# Fitting a nanobody to the helical face of YmgB/AriR

The helical face of the biofilm development protein YmgB/AriR mixes leucines and a methionine with glutamates, a lysine and an arginine. A binder must cover the greasy side chains without stranding the charged ones, since shielding a charge from water is costly unless it gains a polar partner.

The target sequence: MSQINSVELGGSRFNSTVYISESDVIQDIKIELASSGRLVNNKAIMIKLLERLETEKDVVQSDIFRNALEHVVYRTPDDLI

The starting nanobody, a VHH of 119 residues: QVQLAETGGGLVQPGGARTLSCAASESVLSMYIVGWYRQAPGKPRELVAEIFSSGKLKYGDSLKGRFTISRDNAANTVNLQMNNLAPEDTALYYCNALQVRGDQIRMYWGQGTQVTVSS

Predicted structure:
Amino acid sequence: MSQINSVELGGSRFNSTVYISESDVIQDIKIELASSGRLVNNKAIMIKLLERLETEKDVVQSDIFRNALEHVVYRTPDDLI
Amino acid sequence: QVQLAETGGGLVQPGGARTLSCAASESVLSMYIVGWYRQAPGKPRELVAEIFSSGKLKYGDSLKGRFTISRDNAANTVNLQMNNLAPEDTALYYCNALQVRGDQIRMYWGQGTQVTVSS
């Protein structure tokens, strides 16, 4: 999570990653997982996307996370989930 | 295997209201997300509203506060109250659920219910 900057109203801590594509957010999640020593697989990516989707306040960013999540879910066979 | 069934669609006049209901074959509280989507002919599917297991709500950008999603635990449904309907709201409305069960993540879609707003 060191790659995610906090956003706080009225503070000097307005730093956040803004994504324009689903592949960019998925790539950042892969880097995050690898950097923390965790397995980089579709399940882990989906869990991270769910976490980001639930907490994201921006509608456009939420759409990007939702679309990315759907893409990963559809590409993951049922017995591999 | 979760089955989703939408009800409440039909013909409605502009300015009218309608409630859609999504019934699930398992507890809606066991779903990480339950949401309503819509698709008009020739347009991409878009989010209308979704509710997380935590109770958090999210709405699509184009709804201008006219729609409200809620969970009815006694009826085991997720409902979409639609107010001040306009012709641009004409679409096939789908229920969607995402279930997280251990290491398994599954997404389910209903067959959809048509809402038609016309004079």

All structures and outcomes here are computational predictions, judged at the interface, and none is measured. Numbering runs sequentially along each chain, not by an antibody scheme. Mutations are always in the nanobody, and each variant is compared with the parent sequence, the best design so far.

## Around the target's Glu54

The first variant has serine in place of Lys58 and histidine in place of Arg106. Lys58 packs against the target's Leu53 and Glu54 and hydrogen-bonds to Ser62 and the backbone of Leu53 and Glu56; Arg106 only grazes the target's tail. The pair is predicted to be severely damaging, with no reliable bound arrangement. Serine probably cannot span the distance that lysine does, though histidine may contribute.

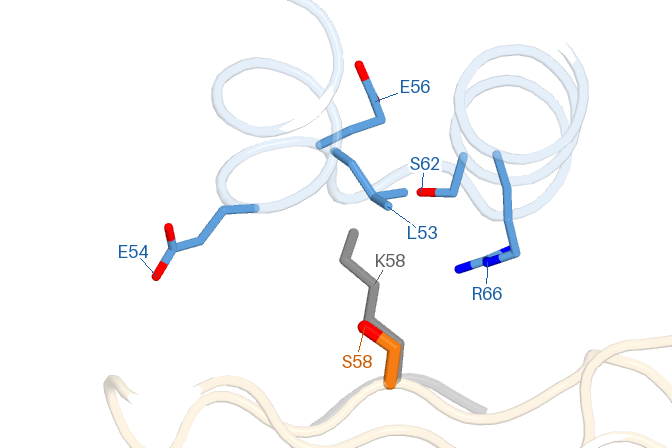
Serine in place of Lys58 near target Leu53, Glu54, Glu56 and Ser62, with the old side chain gray, the new one orange and target residues blue. In every panel, a dashed line is a polar contact in that particular model; the text goes by what most predictions agree on, which may be fewer bonds.

Next come leucine in place of Tyr32, which rests on target Leu50 and hydrogen-bonds to Glu54, and asparagine in place of Asp103, which lies against target Lys43. This variant comes out behind in the prediction, and its placement is uncertain. Leucine offers no hydrogen bond and asparagine no negative charge, so either loss could matter.

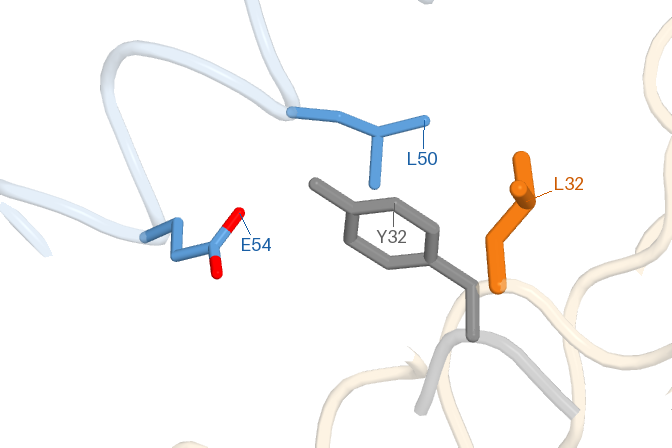
Leucine in place of Tyr32, with target Leu50 and Glu54.

Valine in place of Lys56, which packs on target Glu54, is paired with isoleucine in place of Leu98, which touches target Leu50 and Leu69. The pair is predicted to be advantageous and enters the parent sequence. Val56 still meets Glu54, while Ile98 keeps only Leu50, and the nanobody's Lys58 loses its bond to Ser62. These contacts do not explain the gain.

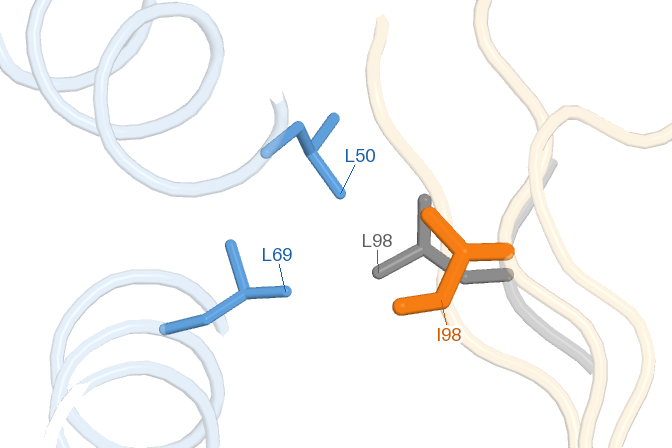
Isoleucine in place of Leu98, with target Leu50 and Leu69.

Another variant puts arginine in place of Lys58, the partner of the target's backbone, and lysine in place of Ile105, which packs on target Met46 and Ile47. It comes out far behind in the prediction, without a dependable docking position. Arginine preserves charge and reach, so the likelier trouble is a charged lysine on a greasy patch.

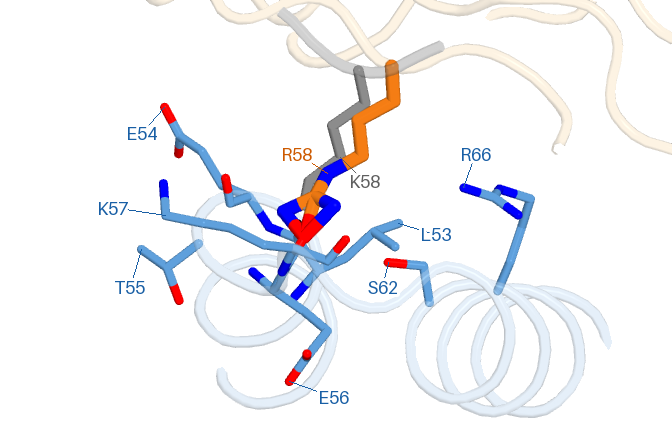
Arginine in place of Lys58, near target Leu53, Glu54 and Glu56.

Phenylalanine in place of Tyr32 removes the hydroxyl that meets target Glu54, while glutamine in place of Arg106 changes a residue that just brushes target Leu80. The effect is predicted to be strongly damaging. Neither newcomer holds a steady contact, although the nanobody's Met107 gains target Val73. The hydroxyl may help seat the ring on Leu50, but its role is not isolated.

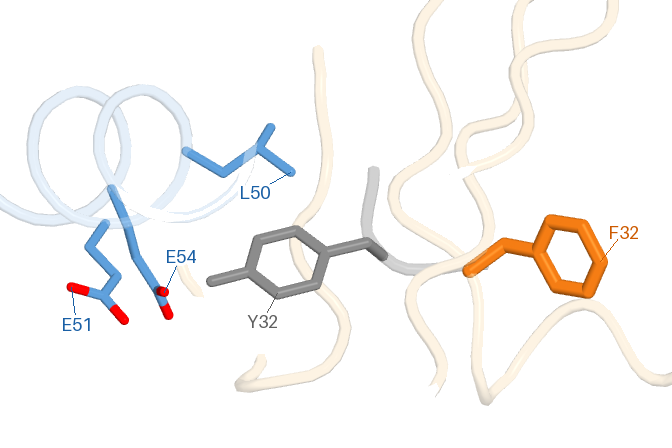
Phenylalanine in place of Tyr32, with target Leu50, Glu51 and Glu54.

Serine in place of Tyr32 and threonine in place of Lys58 together alter residues that flank target Glu54. The variant lands far behind in the prediction, with no trustworthy complex. Both new side chains can hydrogen-bond, but they are probably too short to reach the old partners.

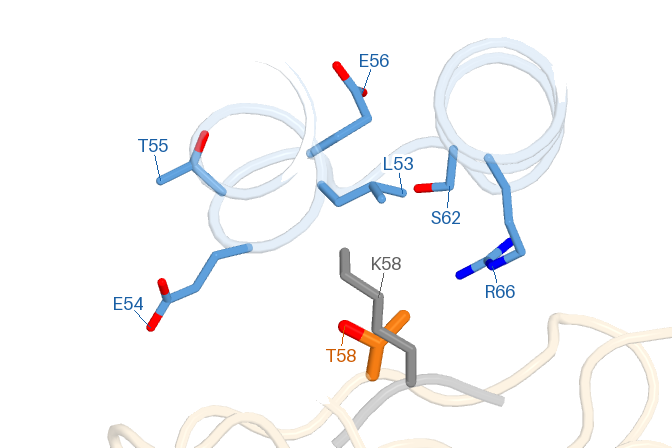
Threonine in place of Lys58, near target Leu53, Glu54 and Glu56.

## CDR2 and the leucine patch

Ile33 lightly touches target Leu50 and Leu53, and Ser54 hydrogen-bonds to target Glu54. With alanine in place of Ile33 and threonine in place of Ser54, the result is predicted to be very damaging, and the nanobody finds no convincing position. Alanine may leave a gap, or threonine's extra methyl may disturb the hydrogen bond.

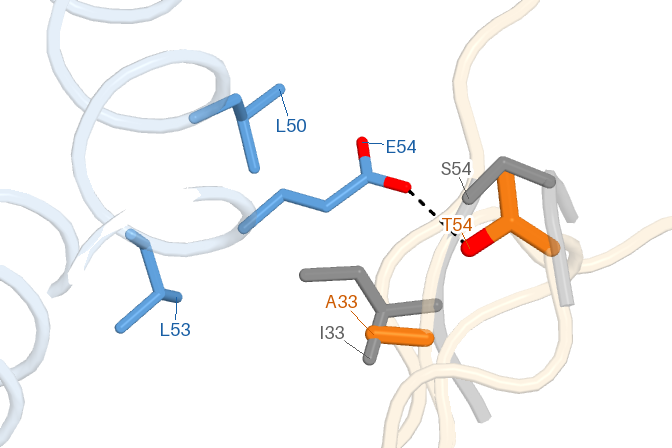
Threonine in place of Ser54 and alanine in place of Ile33, with target Leu50, Leu53 and Glu54.

Valine in place of Phe52, whose ring covers target Leu53 and Glu54, comes with leucine in place of Val100, which skims target Leu50. This variant falls far behind in the prediction, and its docking is unresolved. Valine plausibly covers too little of the helix, though the larger leucine could also interfere.

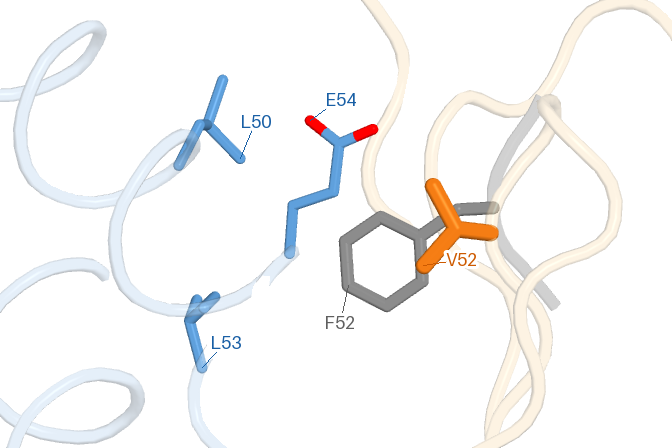
Valine in place of Phe52, with target Leu50, Leu53 and Glu54.

The following variant has tryptophan in place of Phe52 and glutamate in place of Val56, both of which lie against target Glu54. The combination is predicted to be highly damaging, again without a reliable complex. The new glutamate may repel Glu54, and the bigger ring may not fit.

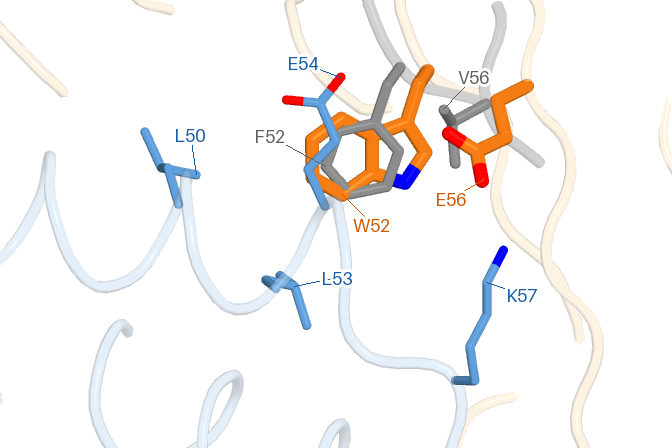
Tryptophan in place of Phe52 and glutamate in place of Val56, near target Leu53, Glu54 and Lys57.

## CDR3 and the target's Lys43

Arg101 has no steady partner, while Ile105 sits on target Met46 and Ile47. Lysine in place of Arg101 with valine in place of Ile105 comes out ahead in the prediction, and both are kept. Lys101 remains free, but Val105 adds target Leu50 to its contacts, and the nanobody's Val100 now reaches Ile47. A smaller hydrophobic side chain may let the loop settle closer.

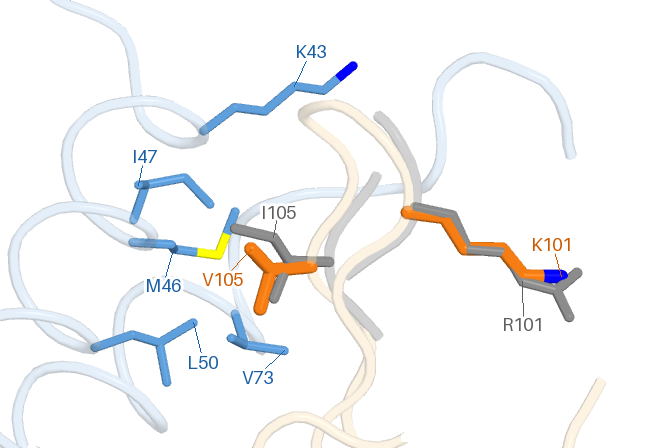
Valine in place of Ile105 and lysine in place of Arg101, near target Met46, Ile47 and Leu50.

Leucine in place of Ile33 and proline in place of Gln104 change two glancing contacts, the first with target Leu50 and Leu53, the second with Lys43, Asp78 and Asp79. The variant is predicted to be advantageous and becomes the parent sequence. Leu33 packs on Leu50, while Pro104 has no lasting contact. In CDR3, the Gly102 backbone now hydrogen-bonds to Lys43, Val105 trades Ile47 and Leu50 for Lys43, and Val100 leaves Ile47. Better leucine packing, a loop stiffened by proline, or both could be responsible.

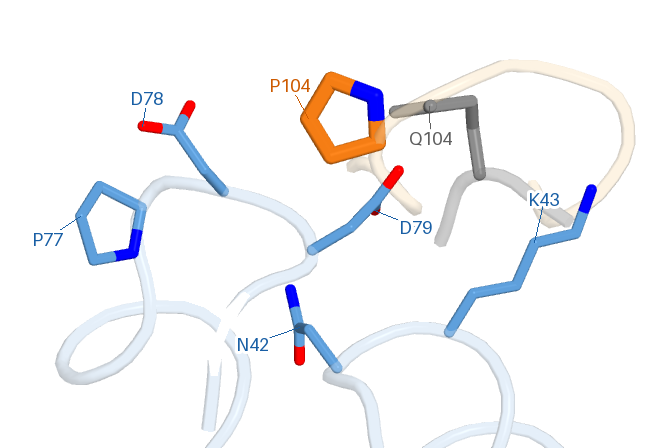
Proline in place of Gln104, near target Lys43, Asp78 and Asp79.

Aspartate in place of Lys101, which grazes target Lys43, accompanies tyrosine in place of Gly102, whose backbone bonds to that lysine. The mutations are predicted to be tolerated, with no real gain, so the parent stays. Both new residues only brush Lys43, but the Val105 backbone gains a hydrogen bond to target Asn42, perhaps offsetting the lost one.

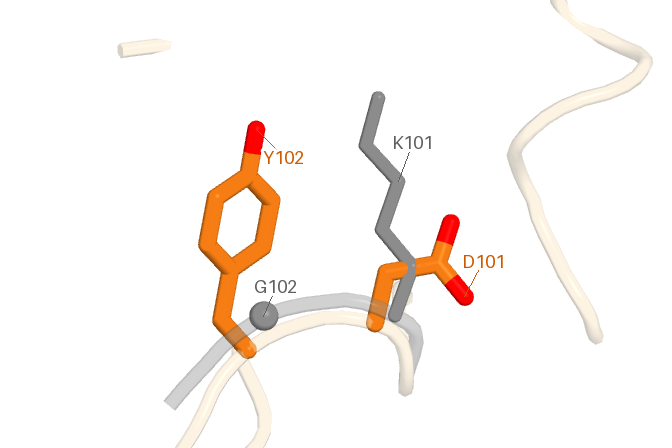
Tyrosine in place of Gly102 and aspartate in place of Lys101, with no target residue close enough to draw.

Neither Asp103 nor Pro104 now contacts the target steadily. A variant with proline in place of Asp103 and arginine in place of Pro104 comes out behind in the prediction. The new residues touch the target only faintly. The nanobody gains packing on Ile47 and Leu69, but Leu33 loses Leu50 and Val105 loses Lys43. Moving the proline may reshape the loop unfavorably.

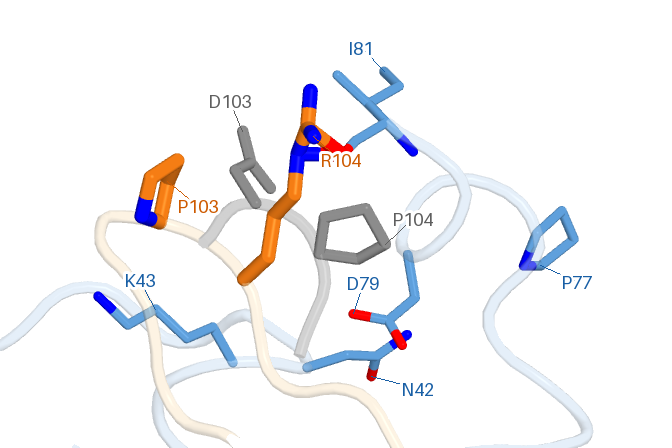
Arginine in place of Pro104 and proline in place of Asp103, near target Lys43, Asp79 and Ile81.

Then isoleucine in place of Val34, which has no steady contact, joins asparagine in place of Gly102, the backbone partner of target Lys43. The prediction is essentially unchanged, and neither is kept. Ile34 stays off the interface and Asn102 retains the bond, presumably because it needs no side chain. The nanobody's Tyr37 loses its packing on target Arg66.

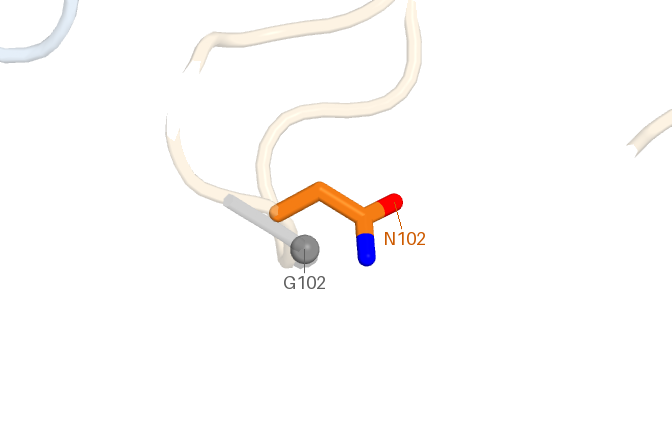
Asparagine in place of Gly102, with no target residue near enough to show.

## CDR1, CDR2 and their charged partners

One variant places arginine at both Tyr32, which meets target Leu50 and Glu54, and Lys58, which bonds to the backbone of Leu53 and Glu56. It is predicted to be tolerated but no better, leaving the parent in place. Arg32 packs on Leu50 and forms a salt bridge with Glu54; Arg58 bonds to the backbone of Glu54 and Glu56; the nanobody's Tyr37 loses Arg66. Both positions seem to accept a long side chain with a hydrogen-bond donor at its tip, which adds to the suspicion on lysine at 105 earlier.

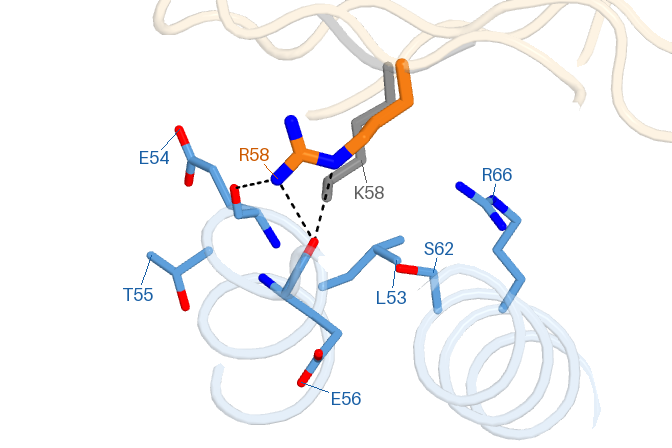
Arginine in place of Lys58, with target Leu53, Glu54 and Glu56.

Serine in place of Leu29 and phenylalanine in place of Met31 alter residues with no steady target partner. The variant comes out level in the prediction and is not adopted. The replacements make no lasting contact either, which probably explains the indifference.

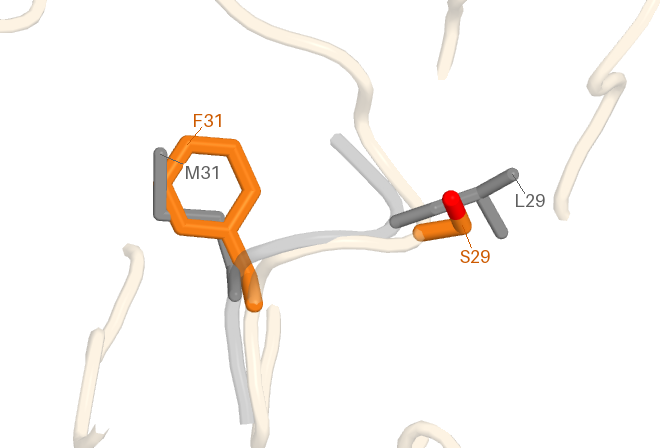
Serine in place of Leu29 and phenylalanine in place of Met31, with no target residue within drawing range.

The nanobody's Glu50 forms a salt bridge with target Arg66, and its Ser54 bonds to target Glu54. Tryptophan in place of Glu50 with aspartate in place of Ser54 is predicted to be severely damaging, yielding no credible complex. Tryptophan removes the arginine's countercharge and aspartate sets acid against acid; either could be enough.

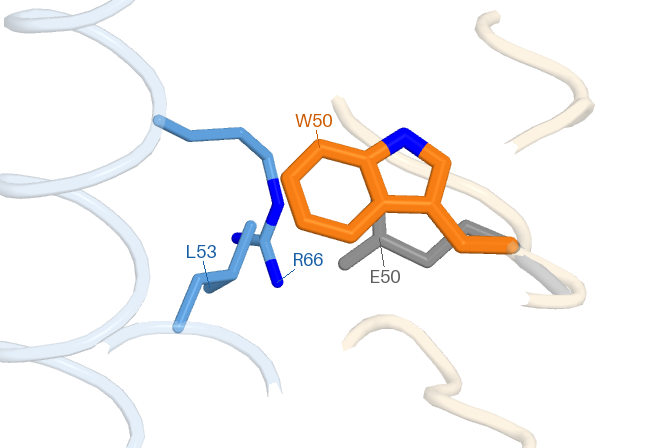
Tryptophan in place of Glu50, overlaid on the parent's bound position, with target Leu53 and Arg66.

Phenylalanine in place of Tyr32, the partner of target Leu50 and Glu54, is now combined with proline in place of Phe52, which covers Leu53 and Glu54. This variant comes out far behind in the prediction, with its placement unsettled. It gives up both a hydroxyl and an aromatic contact, and proline may also distort CDR2.

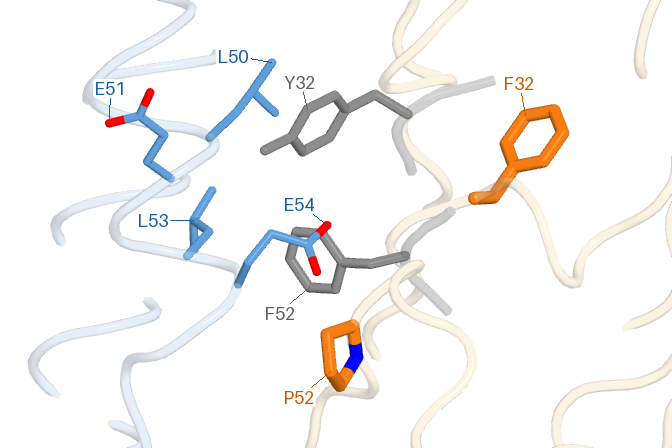
Proline in place of Phe52 and phenylalanine in place of Tyr32, with target Leu50, Leu53 and Glu54.

## What this target wants

The best design carries Leu33, Val56, Ile98, Lys101, Pro104 and Val105. It comes out far ahead of the starting nanobody in the prediction, with a confidently modelled interface.

Its sequence: QVQLAETGGGLVQPGGARTLSCAASESVLSMYLVGWYRQAPGKPRELVAEIFSSGVLKYGDSLKGRFTISRDNAANTVNLQMNNLAPEDTALYYCNAIQVKGDPVRMYWGQGTQVTVSS

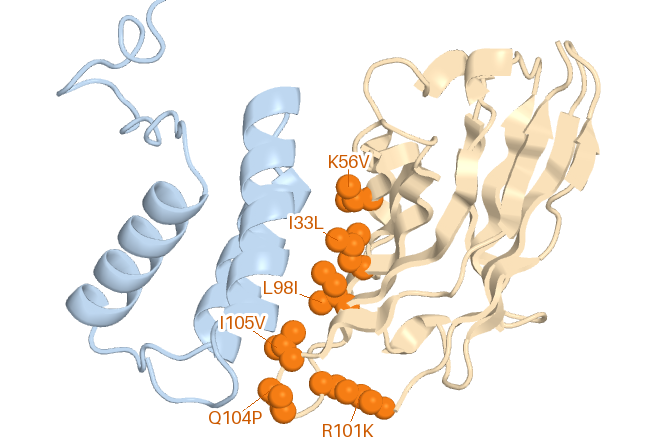
The final complex, with the target pale blue, the nanobody pale orange and side chains that differ from the start as orange spheres.

The predictions favor modest hydrophobic side chains at nanobody positions 33, 98 and 105, over the target's Leu50 and Met46, and phenylalanine at 52 over Leu53. Around target Glu54, they favor long hydrogen-bond donors at 32 (tyrosine or arginine) and 58 (lysine or arginine), with serine at 54 and valine at 56. Position 102 meets target Lys43 through its backbone and, like 29, 31, 34 and 101, appears permissive.

The best model also retains salt bridges from nanobody Glu50 to target Arg66 and from Arg45 to target Glu70, and a hydrogen bond from Trp109 to target Tyr74, although the latter two nanobody residues are never varied.

Because the mutations come in pairs, individual roles remain inferences. Still, the predictions argue against short or purely nonpolar residues at 32, short ones at 58, replacing Phe52 or Glu50, charge at 105, and new acids beside the target's Glu54.